Engineer: The target is plantacyanin from Poaceae: MAGGISRVWPVGDSAGWTFGVFRWPNYKPFEAGDVLLFHYKPGMHNVVQVGLQQYEMCELSGKATVWSSGDDHVILNRGMSYFISCMPGDCQRGMKIAVTAR

The starting nanobody, numbered sequentially like the target, is: QVQLVETGGGLVQPGGSLKLSCAASGSISGAINVGWYRQAPGKQRELVATMASNGYIASEDSVKGRFTISRDNAKNTVYLQMNSLKPEDTAVYYCNANLLLDSLKEYWGQGTQVTVSS

Structure prediction before any mutation:
């Protein structure tokens, strides 16, 4: 059996999960099984996995998976994944990412 | 479908206090967050204070130490205690709750006016 080592990716690098991070995923070689680490002040933001339309339009209503601990570890599946903060105003201020994992 | 209704706004002198209430028409015990936002004339709506489901509180720096968010789940009510009020706190204050039931739903009240003036 072949074993792999999943990477942990701190979203936003040293800045963390914050406004304007939407370009952070660019050019990163994400792989399925990698972990995104969302670090932020609990209560200020959250992490919401959404569909493409919710992501593009910053549309809060709809199906969602929510993390809110301030130190969230999210395992990537192969393909596209979309994450926003659903706190009012956050998504519109660029607190969203689209991630492609191989 | 939850309706939020804010009360407790009004006119106060600088240094005074007000307590805002946000009564929900249904249970908010399952809310992922509740919060208070405000909008002054000609300005964008801004965060005042929020509370996550795990009890963590975040608030805007300009109100820390003066404003306190709390909630009473038995009464389906969220509060904002506002002390040491300043003219720059003048705004319409809005209650917000985000609930995840079958889907994520964002709820807002109609707002209550707070005016701080000599």
């Amino acid at each position: 059996m072949a074993g792999g080592i999943s990477r942990v990716w701190p979203v936003g690098d040293s800045a963390g999960w914050t406004f304007g991070v939407f370009r952070w995923p660019n050019y990163k070689p994400f792989e399925a099984g990698d972990v995104l680490l969302f670090h932020y002040k609990p209560g200020m933001h959250n992490v919401v996995q959404v569909g493409l339309q919710q992501y593009e339009m910053c549309e809060l209503s709809g199906k969602a998976t929510v993390w809110s601990s301030g130190d969230d570890h999210v395992i990537l599946n192969r393909g596209m994944s979309y994450f926003i903060s659903c706190m009012p105003g956050d998504c519109q201020r660029g607190m969203k990412i689209a991630v492609t994992a191989r | 479908q939850v309706q939020l209704v804010e009360t407790g706004g009004g006119l106060v002198q600088p240094g005074g206090s007000l307590k805002l209430s946000c009564a929900a028409s249904g249970s908010i015990s399952g809310a992922i967050n509740v919060g208070w936002y405000r909008q002054a004339p000609g300005k964008q709506r801004e965060l005042v204070a929020t509370m996550a489901s795990n009890g963590y509180i975040a608030s805007e720096d300009s109100v820390k130490g003066r404003f306190t968010i709390s909630r009473d789940n038995a009464k389906n009510t969220v509060y904002l205690q506002m002390n040491s009020l300043k003219p720059e706190d003048t705004a319409v204050y809005y209650c917000n709750a985000n609930l995840l039931l079958d889907s994520l739903k964002e709820y807002w009240g109609q707002g209550t006016q707070v005016t701080v003036s000599s």

Analyst: Every structure and outcome here is computed, with nothing measured in a lab.

Engineer: Is T to V at position 50 an improvement or a regression?

Analyst: A large predicted regression. In CDR2, T50 hydrogen-bonds to the target's G43 backbone and packs against its M87. The mutant has no reliable pose, perhaps because valine has threonine's shape but lacks its hydroxyl.

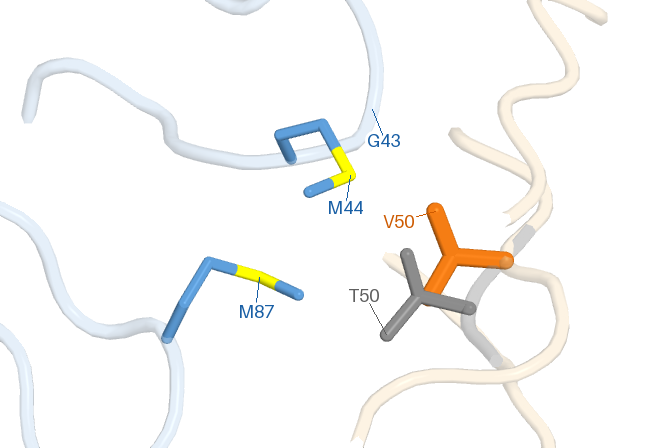
T to V at position 50 near target G43, M44 and M87, with the old side chain gray, the new orange and target residues blue. Only one of the repeated predictions is pictured each time, with dashes for its possible hydrogen bonds; only those that persist from model to model count as bonds in the text.

Engineer: Does L to H at position 104 improve binding?

Analyst: No, predicted binding falls. This CDR3 leucine nestles against target L60, A64 and C86, with a backbone hydrogen bond to G62. Histidine keeps only the L60 contact, suggesting a polar ring suits this nonpolar patch poorly.

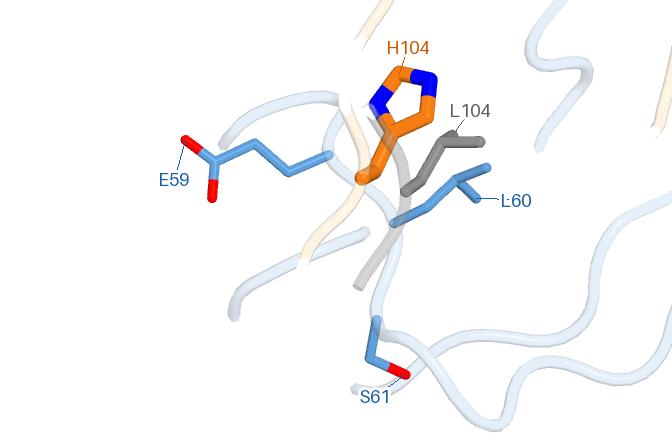
L to H at position 104 near target E59, L60 and S61.

Engineer: Is E to S at position 106 likely to hurt?

Analyst: Yes, badly, in the prediction. E106 in CDR3 rests against target L60, and with serine no dependable pose emerges. Serine may be too short to reach.

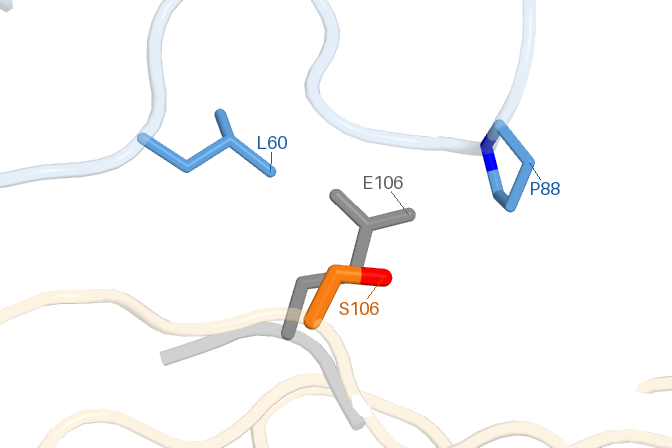
E to S at position 106 near target L60 and P88.

Engineer: N to W at position 98 with L to Y at position 100: good idea or bad?

Analyst: Bad; modelled affinity plunges. In the parent's CDR3, N98 grazes target C86 and P88, while L100 meets V66. The mutant cannot be placed reliably. Either larger ring could crowd the interface.

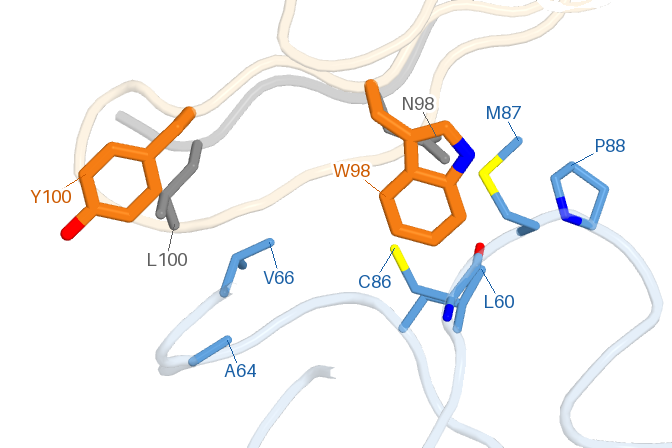
N to W at position 98 and L to Y at position 100 near target V66, C86 and P88.

Engineer: Would N to Y at position 33 with S to D at position 103 help or hurt?

Analyst: Hurt, as modelled. In CDR1, tyrosine extends asparagine's contact with target M87 to C86 and P88. But CDR3 position 103 leaves target G62 and only brushes L60, and the binder's L104 loses its backbone hydrogen bond. Those losses may outweigh the gains.

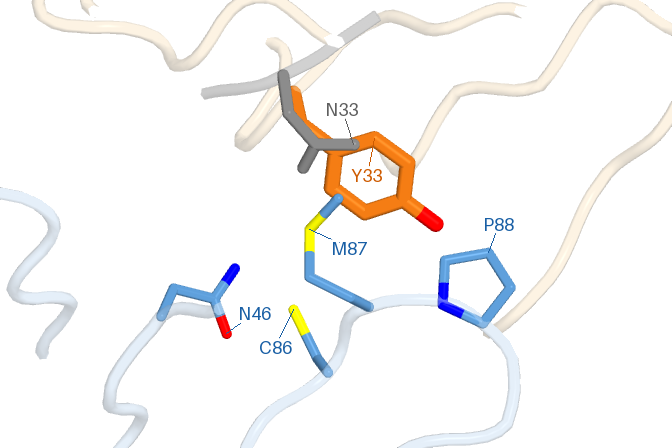
N to Y at position 33 near target C86, M87 and P88.

Engineer: Is L to K at position 100 with S to D at position 103 a step forward or back?

Analyst: A long step back, by prediction. The parent's residues touch target V66 and G62 respectively, and the mutant has no trustworthy pose. Charges may be unwelcome against those uncharged residues, but the two effects can't be separated.

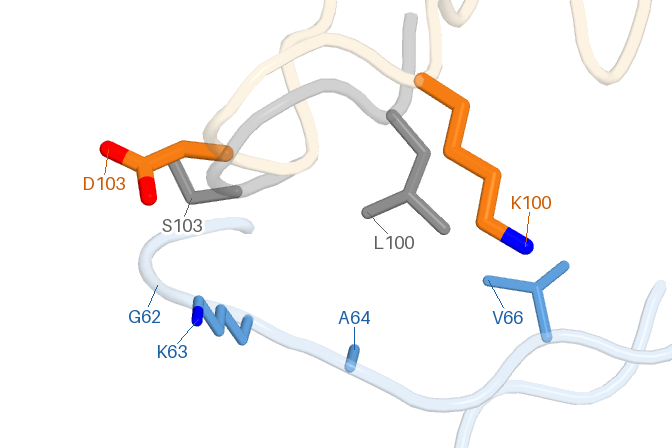
L to K at position 100 and S to D at position 103 near target G62, K63 and V66.

Engineer: Does I to L at position 32 with L to Q at position 104 strengthen binding?

Analyst: No, computed binding is far weaker, with no reliable pose. I32 in CDR1 normally meets target V66, and L104 covers target L60, A64 and C86. A polar amide there is a plausible problem, though either replacement could be responsible.

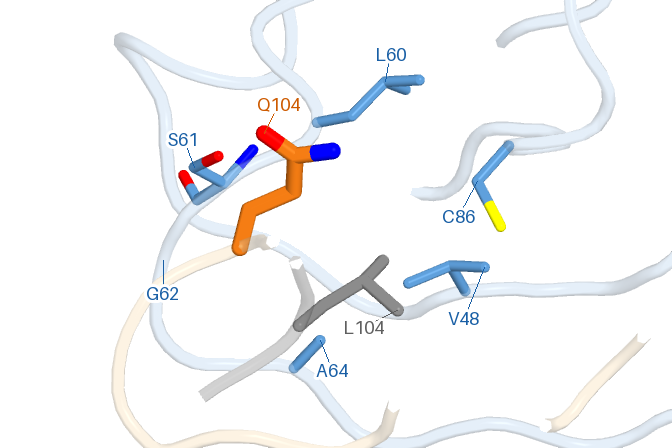
L to Q at position 104 near target L60, A64 and C86.

Engineer: Is N to I at position 54 with S to A at position 103 likely to do harm?

Analyst: Yes, it is expected to. CDR2 position 54 goes from skimming target S68 to skimming S68 and S69, and alanine keeps serine's contact with target G62. The contacts don't explain the drop.

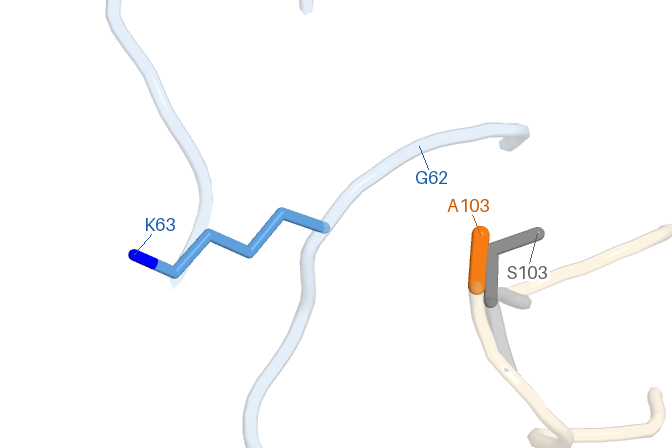
S to A at position 103 near target G62 and K63.

Engineer: E to F at position 106: good or bad for binding?

Analyst: Bad; predicted binding drops. A ring might seem a match for glutamate's neighbor, target L60, yet the pose becomes uncertain. Extra hydrophobic bulk apparently doesn't help here.

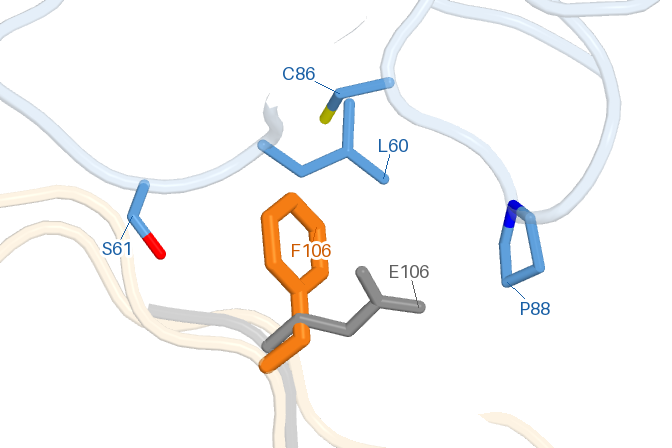
E to F at position 106 near target L60, S61 and P88.

Engineer: Would A to I at position 52 help or hurt?

Analyst: Hurt greatly, the prediction says. This CDR2 alanine just reaches target G43, and isoleucine leaves no credible pose. There may be little room beside that loop.

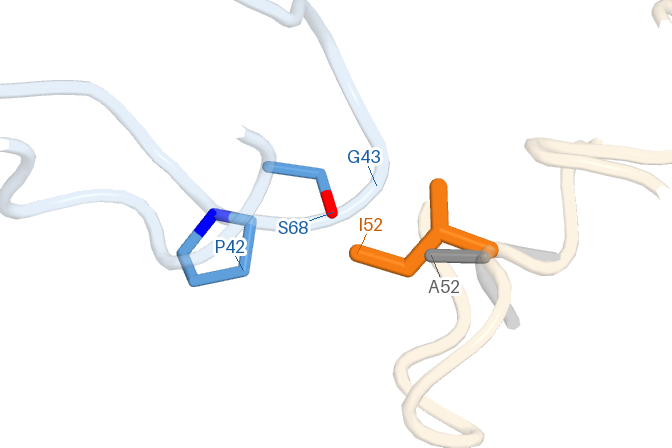
A to I at position 52 near target P42, G43 and S68.

Engineer: Is I to V at position 32 an improvement or a regression?

Analyst: A predicted improvement, so this mutant becomes the parent. Valine keeps the contact with target V66 despite being one carbon smaller, while the binder's L100 loses its own. The contacts don't account for the gain.

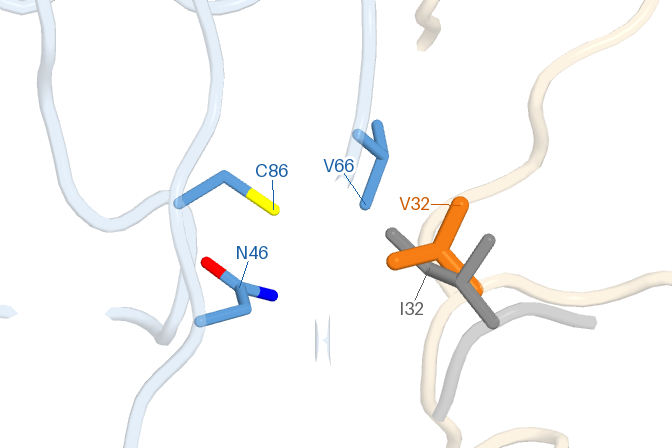
I to V at position 32 near target N46, V66 and C86.

Engineer: Does N to R at position 98 make it bind better?

Analyst: No, far worse, as computed. In this parent, N98 hydrogen-bonds to the target's C86 backbone. Arginine gives no dependable pose and, like tryptophan, may be too big.

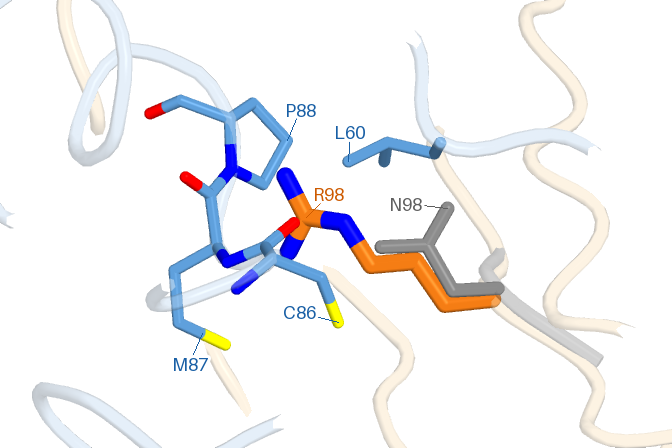
N to R at position 98 near target L60, C86 and P88.

Engineer: Is N to L at position 98 with S to T at position 103 likely to hurt?

Analyst: Yes, modelled binding weakens. Leucine gives up that hydrogen bond and only grazes target N46, L60 and C86. Threonine stays against target G62, but the binder's L104 loses L60. The lost bond seems uncompensated, though neither replacement is isolated.

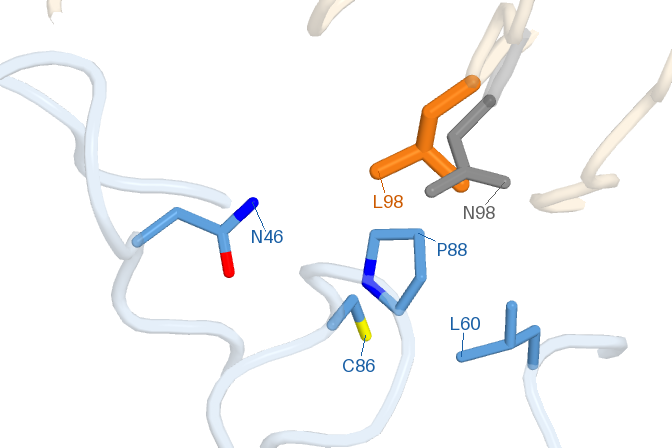
N to L at position 98 near target N46, L60 and C86.

Engineer: N to Y at position 33 with S to E at position 103: good idea or bad?

Analyst: Good; predicted affinity rises, and both carry forward. Tyrosine again spreads from target M87 onto C86 and P88. Glutamate keeps target G62 and adds K63, whose positive charge may suit it. The pose shifts: binder L47 and T50 settle on target P88, and A52 on G43, while T50 loses its hydrogen bond and V32 leaves target V66.

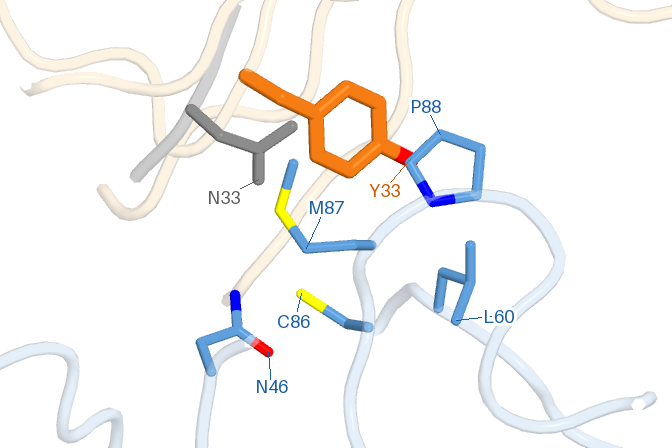
N to Y at position 33 near target C86, M87 and P88.

Engineer: Would L to D at position 104 help or hurt?

Analyst: Hurt severely, by prediction. Leucine now lies against target S61, A64 and V66, still bonded to the G62 backbone. Aspartate yields no reliable pose, consistent with this site preferring a nonpolar side chain.

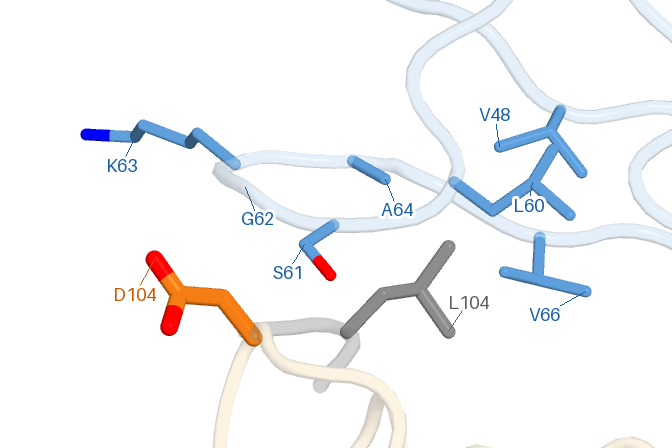
L to D at position 104 near target G62, A64 and V66.

Engineer: Is Y to W at position 56 a gain or a loss?

Analyst: A large predicted loss. Y56 in CDR2 lies along target K41, G43 and M44. Tryptophan exchanges these for P42, and the binder's L47 comes off target P88. The larger ring probably fits this loop less well.

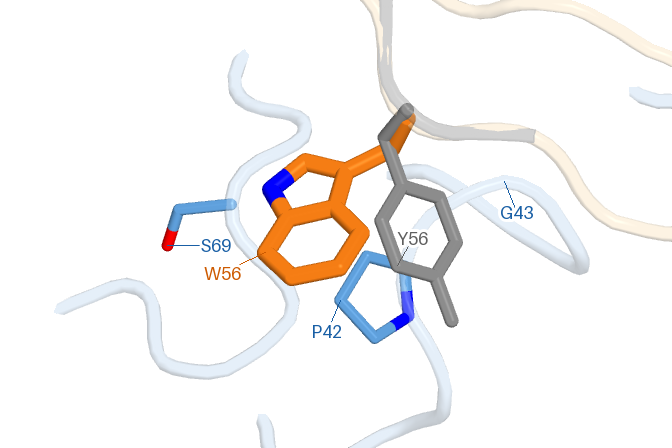
Y to W at position 56 near target P42, G43 and S69.

Engineer: Does reverting Y to N at position 33 improve binding?

Analyst: No, computed binding declines. Asparagine keeps target M87 but loses C86 and P88, and the pose shifts, taking binder L47 and T50 off P88. With E103 unchanged, this shows that tyrosine contributes in this parent, probably through its broad ring.

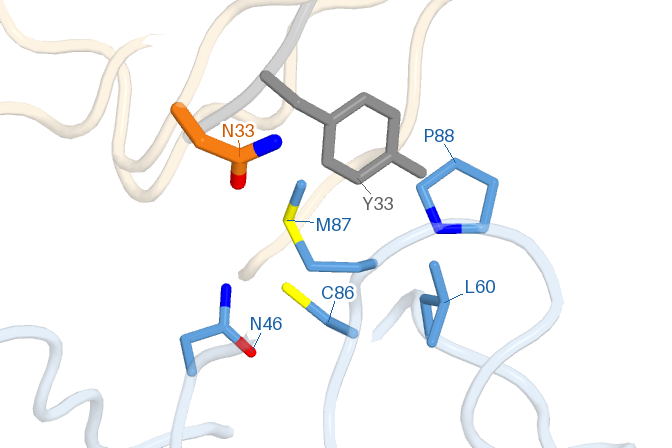
Y to N at position 33 near target C86, M87 and P88.

Engineer: Is N to L at position 98, alone, likely to hurt?

Analyst: No, it is predicted to help, and it is kept. Asparagine's hydrogen bond, now to the target's L60 backbone, gives way to leucine packing against L60 and C86, although binder Y33 loses C86 and E106 loosens from L60. The shifted pose may seat leucine better than before, but the earlier mutant also carried T103.

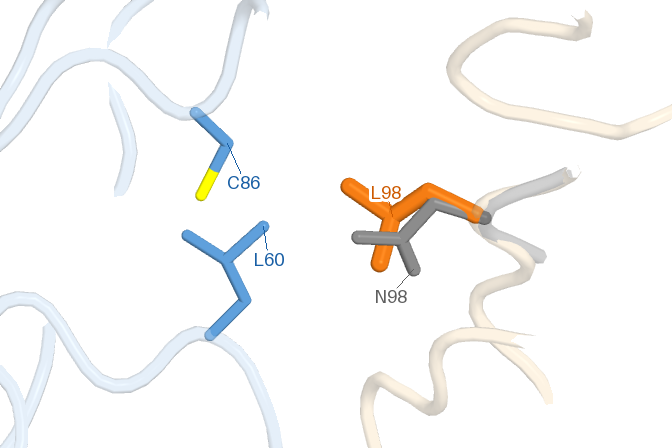
N to L at position 98 near target L60 and C86.

Engineer: E to R at position 106: good or bad?

Analyst: Bad; expected binding drops, so glutamate stays. Both side chains only skim target L60 and S61, so the contacts leave the effect of reversing the charge unexplained.

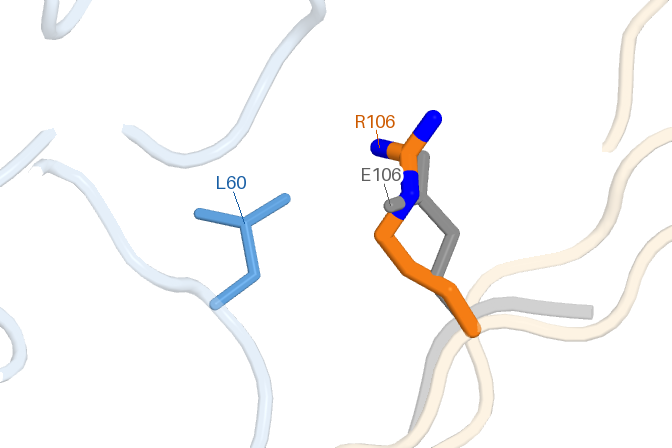
E to R at position 106 near target L60.

Engineer: Which design is best overall, and what does this target want?

Analyst: The best carries V32, Y33, L98 and E103. It is predicted to bind far better than the start, with a confidently modelled interface: QVQLVETGGGLVQPGGSLKLSCAASGSISGAVYVGWYRQAPGKQRELVATMASNGYIASEDSVKGRFTISRDNAKNTVYLQMNSLKPEDTAVYYCNALLLLDELKEYWGQGTQVTVSS

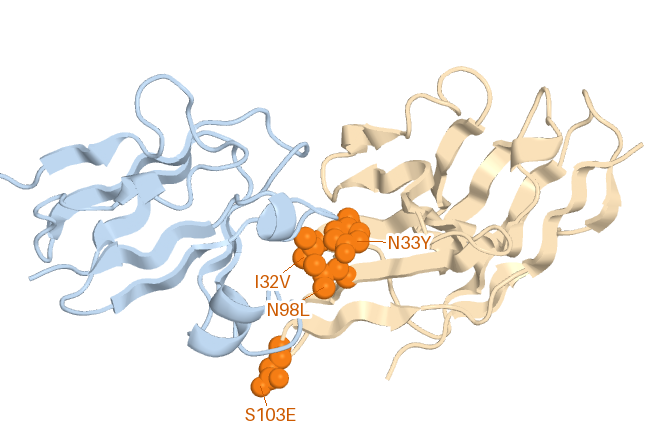
The final complex, with the target pale blue, the binder pale orange and changed side chains as orange spheres.

The predictions favor close packing on the target's loops. Around target M87 and P88, they favor tyrosine at binder position 33, with framework L47 and T50 also meeting P88. Along target K41 to M44, they favor small A52 and aromatic Y56, while N54 hydrogen-bonds to the P42 backbone.

In CDR3, they favor leucines: binder L98 against target L60 and C86, L100 against V66, and L104 against A64, with its backbone bonded to G62. Binder E103 sits by target G62 and K63, though its own contribution is never isolated. Valine is preferred to isoleucine at binder position 32, and glutamate to every alternative tried at 106.

They disfavor extra bulk at binder positions 52 and 56, very large side chains at 98, polar or charged ones at 104 and, in the starting pose, valine at 50. A replacement that fares poorly in one combination can still help in another.